The target is an ANTAR domain-containing protein from Albimonas.

Target sequence: MSAAEVQETSETPEDIIAKSASRLRDLRKRAENLYQERVYKLMQEHGCDLVQAHAHASRDPTASQALEMSLEIAEDVIARSGARAALSGSAPDG

Starting binder sequence: SLPELYVELIKKTKDPKKKVRYLEKLAESIEKLDSPEIAEVYATILFTYVAQLSKEDPEQGFKLYKRVRKIQKKIDKKYDEEEKN

In silico complex, binder last:
Amino acid sequence: MSAAEVQETSETPEDIIAKSASRLRDLRKRAENLYQERVYKLMQEHGCDLVQAHAHASRDPTASQALEMSLEIAEDVIARSGARAALSGSAPDG
Amino acid sequence: SLPELYVELIKKTKDPKKKVRYLEKLAESIEKLDSPEIAEVYATILFTYVAQLSKEDPEQGFKLYKRVRKIQKKIDKKYDEEEKN
């Protein structure tokens, strides 16, 4: 009925995820930019196609580091939200 | 939920063929999520694993990378629709 009751549940999995999603989106876009820059440079330097350029970019330490930082944040969000409970069958209910 | 299941399977499998299958299923499950915030979290994980796959299997890595980009663009459209017009 009222939006106030929905707001009372401040620790829902969706609330925890929503707080972090904007930050993850920003980090994702930075990682995308690094990858796209590497992909285009590698295509021109090696005369290779997107498939091979993408493989080379995945080995680039700078682009890989940004993605791994994003992965750690995303996995922490899932752990804090309790979303892993579906895997165990025994939820740490809040 | 199904995305969490496939994330755990991807982390534990050492068989490249199973890993590709789990990545495909993770992508499918993300595409069906209603919340762009939840989809963002799982798409981040998917992107990182797809990038890692590209080191060993460039063809499958790129195929899945294109799918990740479609997911990310759909997420961005949902954010833009809610915030701008």

Every structure and every change in binding described here is a computer prediction, with nothing measured at the bench.

## Helices 3 and 4

What does E37I/F47K/Y65E/R69Y do to the starting binder? Predicted affinity decreases. I37 adds contact with the target's I17, but K47 loses the hold F47 had on target Y35. On helix 4, E65 gives up target H54, and Y69 cannot replace the salt bridge to target E32. These losses probably outweigh the gain, and the starting design stays.

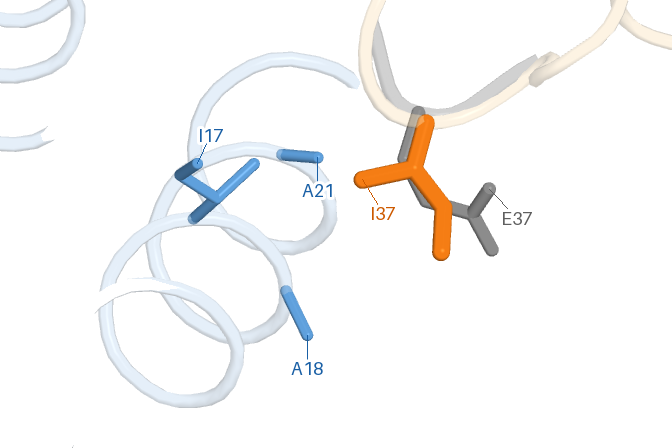
E37I beside target I17, A18 and A21, with the old side chain in gray, the new one in orange and target residues in blue. Dashes in these pictures mark polar contacts in a single prediction; only those that persist from model to model count as bonds in the text.

## Longer side chains on helix 3

How does I45M/A51H/Q52R fare? The modelled interface improves. Flexible M45 keeps the target's L71 and A74 and extends to E75 and I78. Where alanine hardly reached the target, H51 nestles among its Y35, S58, S64 and L67, hydrogen bonding to S64. R52 forms a salt bridge with target E68. Any of the three could be responsible, and all carry forward in the best design so far.

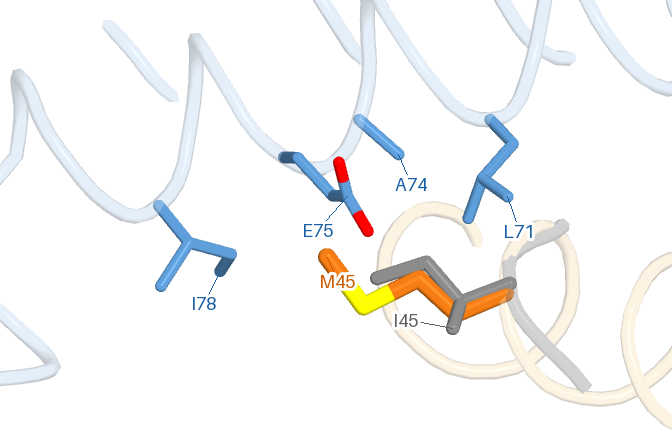
I45M with target L71, A74, E75 and I78.

## Aromatics at 37 and 41

Does E37F/V41Y/Y65Q/Q72D help? No, it is a poorer predicted binder. On helix 3, F37 touches the same target alanines as before, while Y41 spreads to the target's I17, S20, A21 and L24. On helix 4, Q65 trades a hydrogen bond with target Q36 for one with H54. D72 pairs with target R28 and K29 but sits near the like-charged E32. Repulsion or crowding may cancel the added contacts.

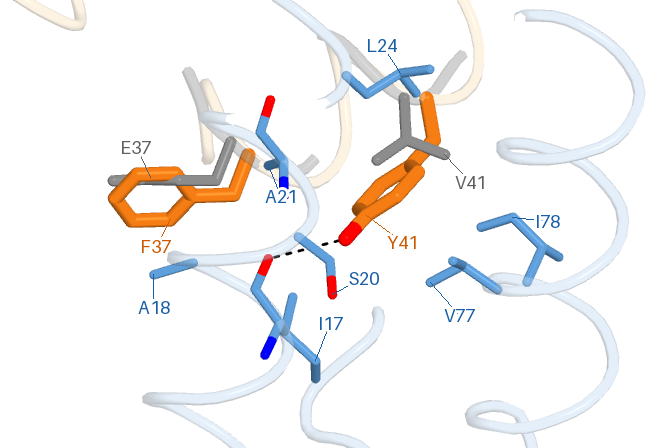
V41Y and E37F with target residues including I17, A18, A21, L24 and I78.

## Histidine at 65

What about Y65H alone? Predicted binding is stronger. Tyrosine at this helix 4 position lay against the target's Y35 and H54 and hydrogen bonded to Q36. Histidine keeps the ring contacts and bonds to E32 and H54 instead. A compact ring that can both donate and accept hydrogen bonds seems to suit this polar patch. H65 joins the best design so far.

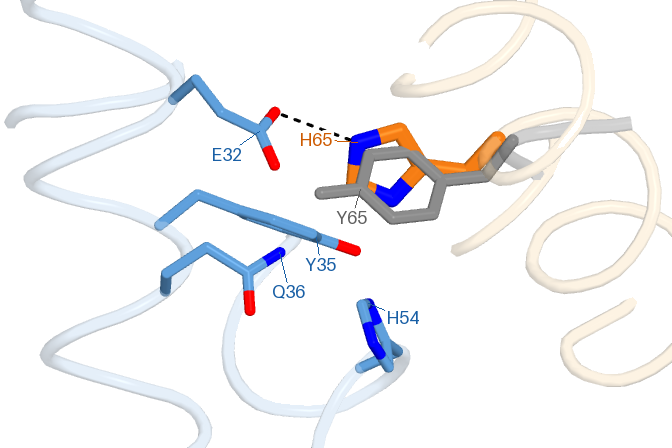
Y65H among target E32, Y35, Q36 and H54.

## Positions 7, 44 and 54

Does V7A/T44V/S54F make a difference? Predicted affinity hardly moves. Position 7, on helix 1, has no lasting target contact either way. On helix 3, V44 keeps threonine's neighbors and adds target R28, and F54 settles against target H54. Meanwhile, binder M45 loses target E75 and I78, so gains and losses may balance. Nothing is carried forward.

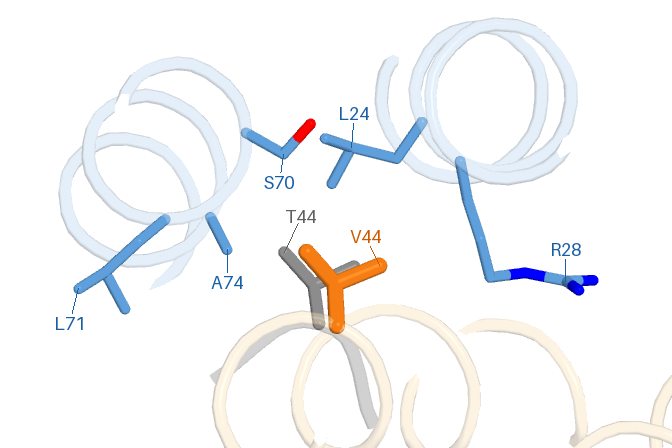
T44V with target L24, R28, S70, L71 and A74.

## Charges around 40 and 41

How does the binder respond to E40A/V41K/E59R/Q72L? The modelled interface deteriorates sharply, and the binder can no longer be placed reliably. Binder E40 had a salt bridge to target R28, Q72 also touched R28, and E59 only grazed target V51. V41 occupied a hydrophobic patch of target A74, V77 and I78. Removing the acid and pushing lysine into that patch are both plausible causes.

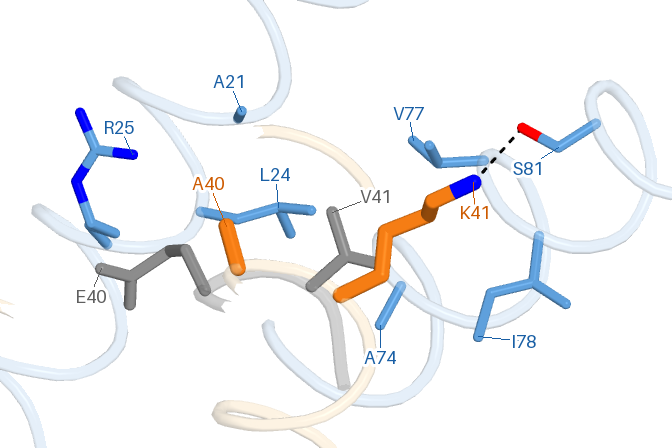
V41K and E40A with target residues including A21, L24, R25, V77 and I78.

## Two methionines and a tyrosine

What comes of E37M/I38M/H65Y? Predicted binding is about the same. Early in helix 3, M37 keeps the target's A18 and A21, while M38 only brushes the I17 that isoleucine rested against. Y65 returns to its hydrogen bond with target Q36. The contacts do not explain why undoing Y65H costs nothing evident here, so histidine's advantage may depend on context. The best design so far keeps H65.

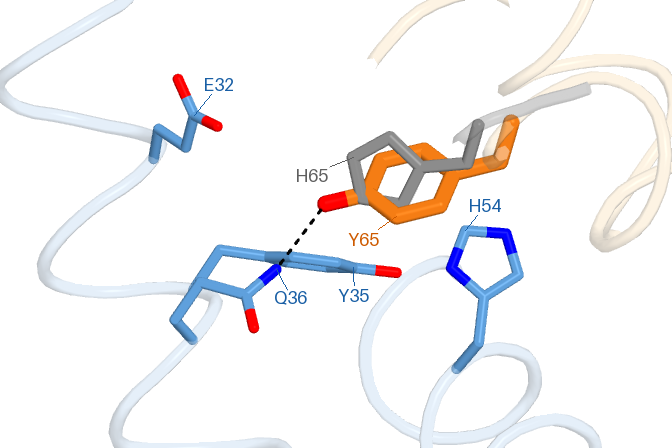
H65Y with target E32, Y35, Q36 and H54.

## Arginines at 40 and 65

Is E40R/M45L/H65R an improvement? Predicted affinity decreases steeply. R40 loses the salt bridge to target R28 and brings its positive charge close to target R25. L45 touches the same residues as methionine did. R65 pairs with target E32 but lets go of H54. The charge reversal at 40 is the likeliest cause, though it is not tested alone.

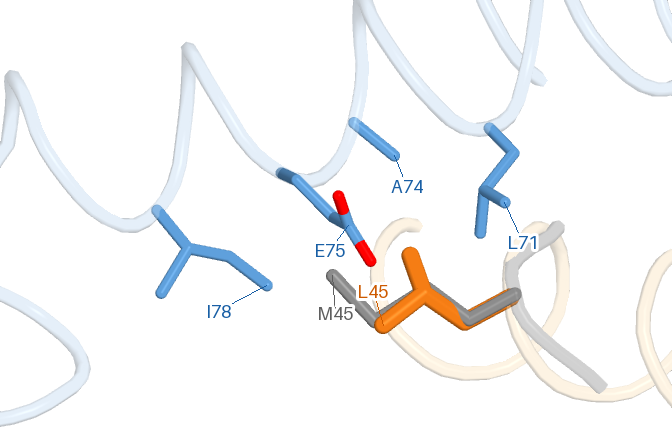
M45L with target L71, A74, E75 and I78.

## Alanine at 62

What happens with F62A, on helix 4? Predicted affinity is essentially unchanged. Phenylalanine covered the target's L50, V51 and H54, and alanine retains only H54. The ring apparently contributes less than its contacts suggest. With no gain from removing it, F62 stays.

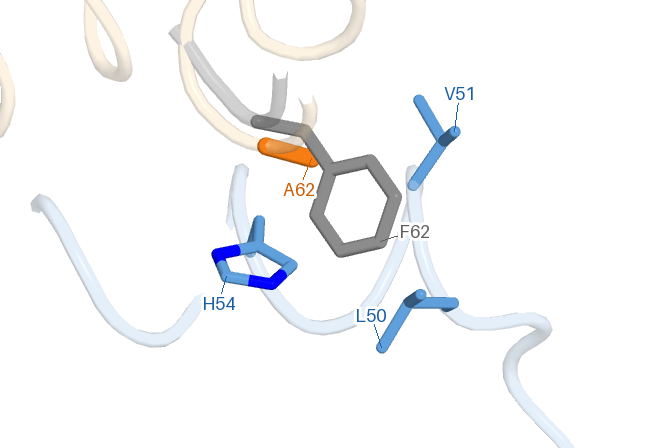
F62A beside target L50, V51 and H54.

## Along helix 3

How does E40K/Y42F/T48A/Y49V turn out? It is a much poorer predicted binder, with no dependable placement on the target. K40 again reverses the charge that faced target R28. Alanine at 48 lacks the hydroxyl that lets threonine hydrogen bond to the backbone of target L67. Binder Y42 and Y49 had leaned on target I78 and L71, respectively, and both shrink. The damage cannot be assigned to one substitution.

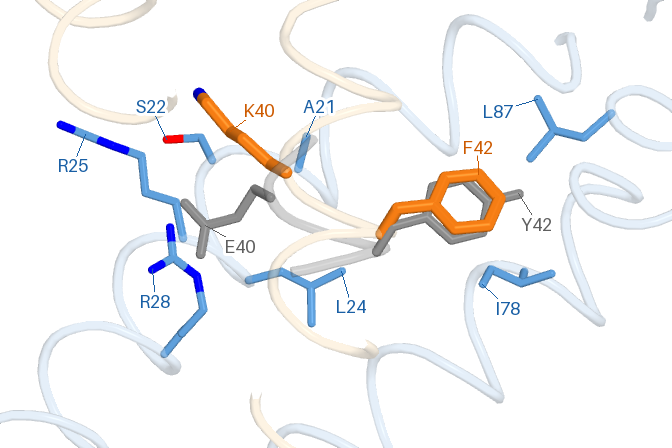
E40K and Y42F with target residues including L24, R25, R28 and I78.

## Helices 2 and 3

What is the effect of S29A/E37Q/A43L/T44V? Predicted affinity increases. A29, on helix 2, stays clear of the target, and Q37 keeps target A18 and A21. L43 reaches target R28, which alanine did not, and V44 rests against target L24 and S70. Binder Q72 also gains hydrogen bonds to target R28 and E32.

Leucine lying along the arginine's hydrocarbon stem is an appealing explanation, especially as T44V appeared earlier without a net gain, but no design isolates it. All four substitutions enter the best design so far.

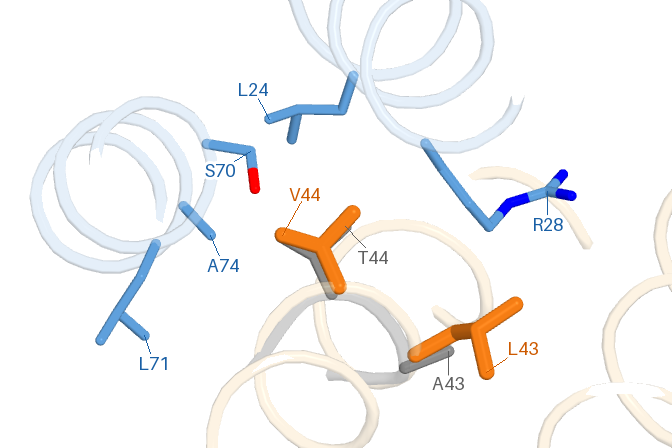
T44V and A43L with target L24, R28, S70, L71 and A74.

## Two lysines, a glycine and a tyrosine

Where does L43K/T48K/H51G/F62Y lead? Predicted binding is far weaker. K43 and K48 gain salt bridges to the target's E32 and E68, respectively, but K43 sits close to positive R28, and K48 loses the hydrogen bond to the L67 backbone. G51 gives up nearly all of histidine's contacts and may loosen helix 3. Y62 keeps phenylalanine's neighbors. The new salt bridges seem poor compensation for the lost fit.

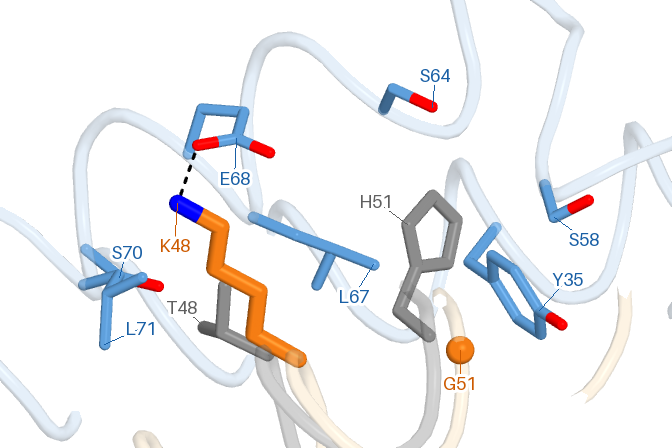
T48K and H51G with target residues including Y35, S58, S64, L67 and E68.

## A loop and helix 3

Does D34K/I38L/S54F pay off? The modelled interface deteriorates. Loop position 34 makes no lasting target contact, and L38 keeps target I17. F54 leans on target H54, which serine only skimmed, but binder H51 loses its contact and backbone hydrogen bond with target S58. The bulky ring may be disturbing its neighbor.

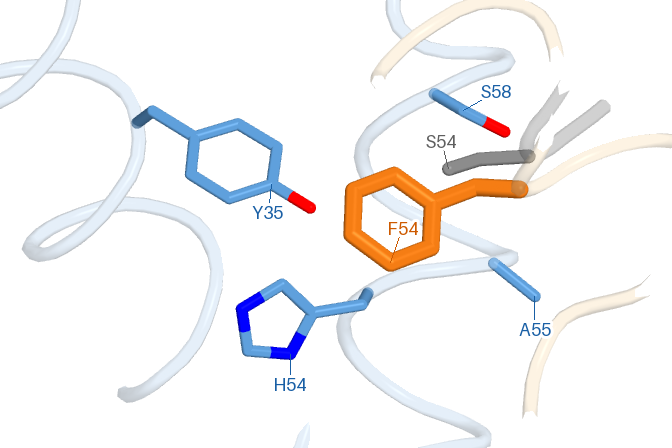
S54F with target Y35, H54, A55 and S58.

## Positions 40, 42, 54 and 69

What does E40Y/Y42L/S54D/R69K bring? Predicted affinity falls a long way. Y40 holds only the target's R25, losing the salt bridge to R28, and L42 scarcely reaches target I78. D54 gains a hydrogen bond to target Y35, but K69 fails to keep arginine's salt bridge with target E32. No positive charge is added at 40 this time, which suggests that the acid itself is valuable.

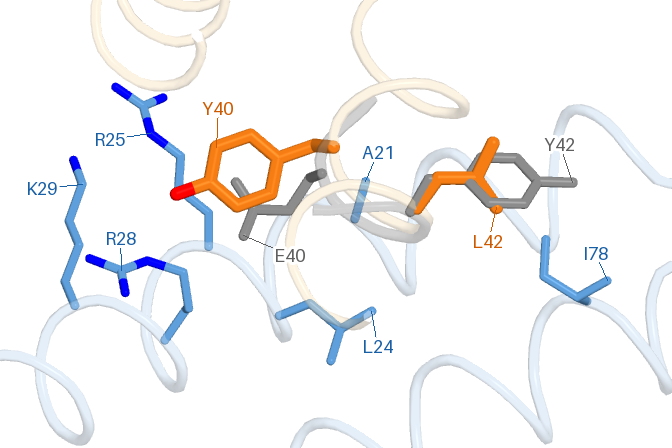
E40Y and Y42L with target residues including A21, L24, R25, R28 and I78.

## Phenylalanine at 54

What does S54F do by itself? Predicted binding is weaker. The ring gains contact with the target's Y35 and H54, yet binder H51 again loses its hydrogen bond to the backbone of target S58, and binder F47 and E40 lose target R28 and L24, respectively. Bulk here may shift helix 3. The earlier neutral result with S54F came with other substitutions and a different background, either of which could have masked the cost.

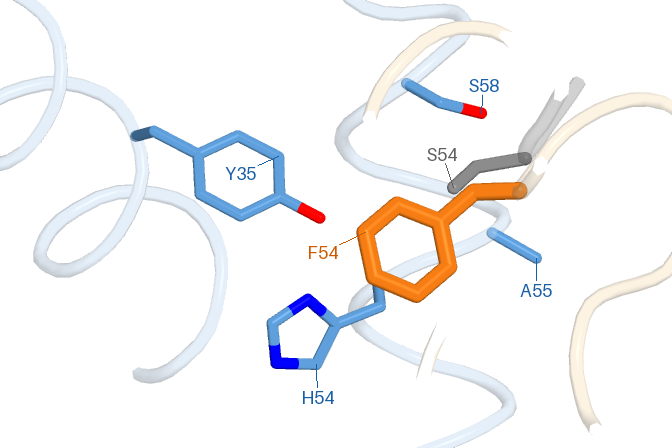
S54F next to target Y35, H54, A55 and S58.

## Across the binder

How about E4R/L43R/I75V/K84Y? The modelled interface deteriorates badly. R4, on helix 1, gains contact with target I78, while V75 on helix 4 and Y84 in the tail make no lasting target contact. R43 puts a positive charge beside the target's R25 and R28, and binder H65 loses its hydrogen bond to target E32. As with lysine at 43, repulsion is a likely contributor.

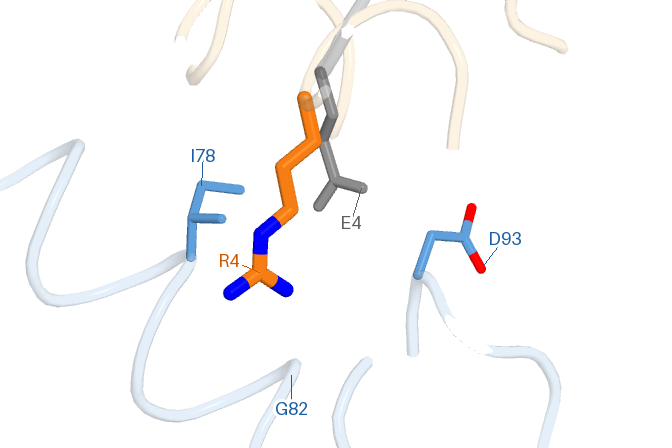
E4R with target I78, G82 and D93.

## Prolines in helix 3

What follows from M45K/T48P/R52P/Q72S? This is a far poorer predicted binder. K45 leaves the target's L71, A74 and E75 and ends up near positive R84. P48 loses the bond to the target's L67 backbone, P52 loses the salt bridge to target E68, and S72 keeps a hydrogen bond to target R28 but not E32. Prolines also lack the backbone NH a helix needs, so they may distort the main binding helix.

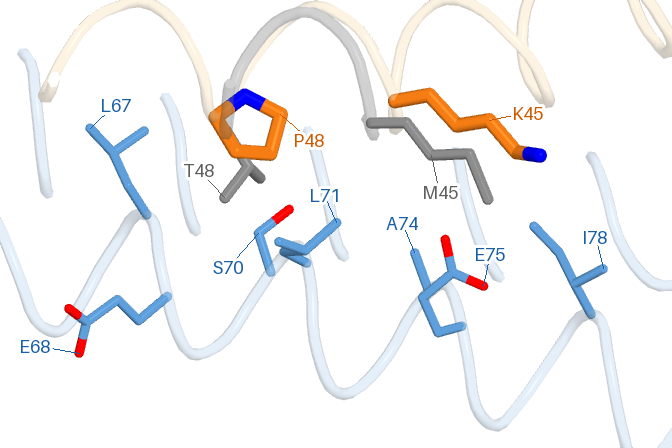
T48P and M45K with target residues including L67, E68, L71, A74 and E75.

## What this target wants

The best design overall carries S29A/E37Q/A43L/T44V/I45M/A51H/Q52R/Y65H. It is a much better predicted binder than the start, with a confidently modelled interface.

Final binder sequence: SLPELYVELIKKTKDPKKKVRYLEKLAEAIEKLDSPQIAEVYLVMLFTYVHRLSKEDPEQGFKLHKRVRKIQKKIDKKYDEEEKN

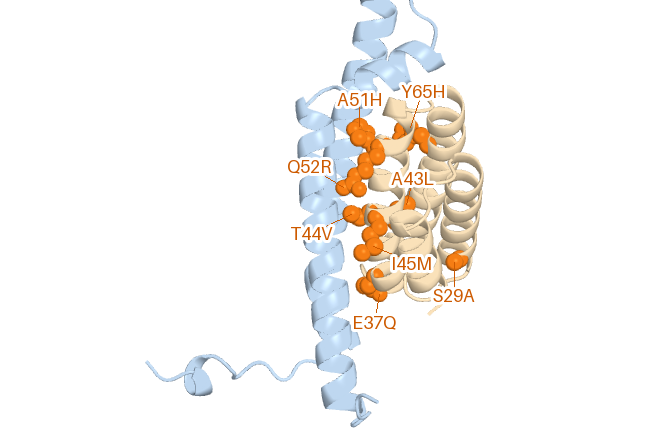
The final complex, with the target in pale blue, the binder in pale orange and side chains that differ from the start as orange spheres.

The predictions favor an interface carried by binder helices 3 and 4, though most of the evidence comes from combined substitutions. On helix 3, they favor hydrophobic V41, V44 and M45 against the target surface formed by L24, L71, A74, V77 and I78. Farther along, they favor threonine at 48 for the target's L67 backbone, histidine at 51 for its S58 and S64, and arginine at 52 for its E68.

The target's R25 and R28 appear to want an acid at binder position 40 and an uncharged side chain such as leucine at 43. Every design replacing E40 has much weaker predicted binding, as does every one replacing T48. On helix 4, the predictions favor polar partners for target E32, namely H65, R69 and Q72, although tyrosine at 65 can do about as well in another context. Position 62 tolerates alanine.

The predictions argue against positive charge at 40, 41, 43 or 45, a bulky ring at 54, and proline or glycine within helix 3. They also suggest that a new contact is worth little if it costs neighboring residues their fit.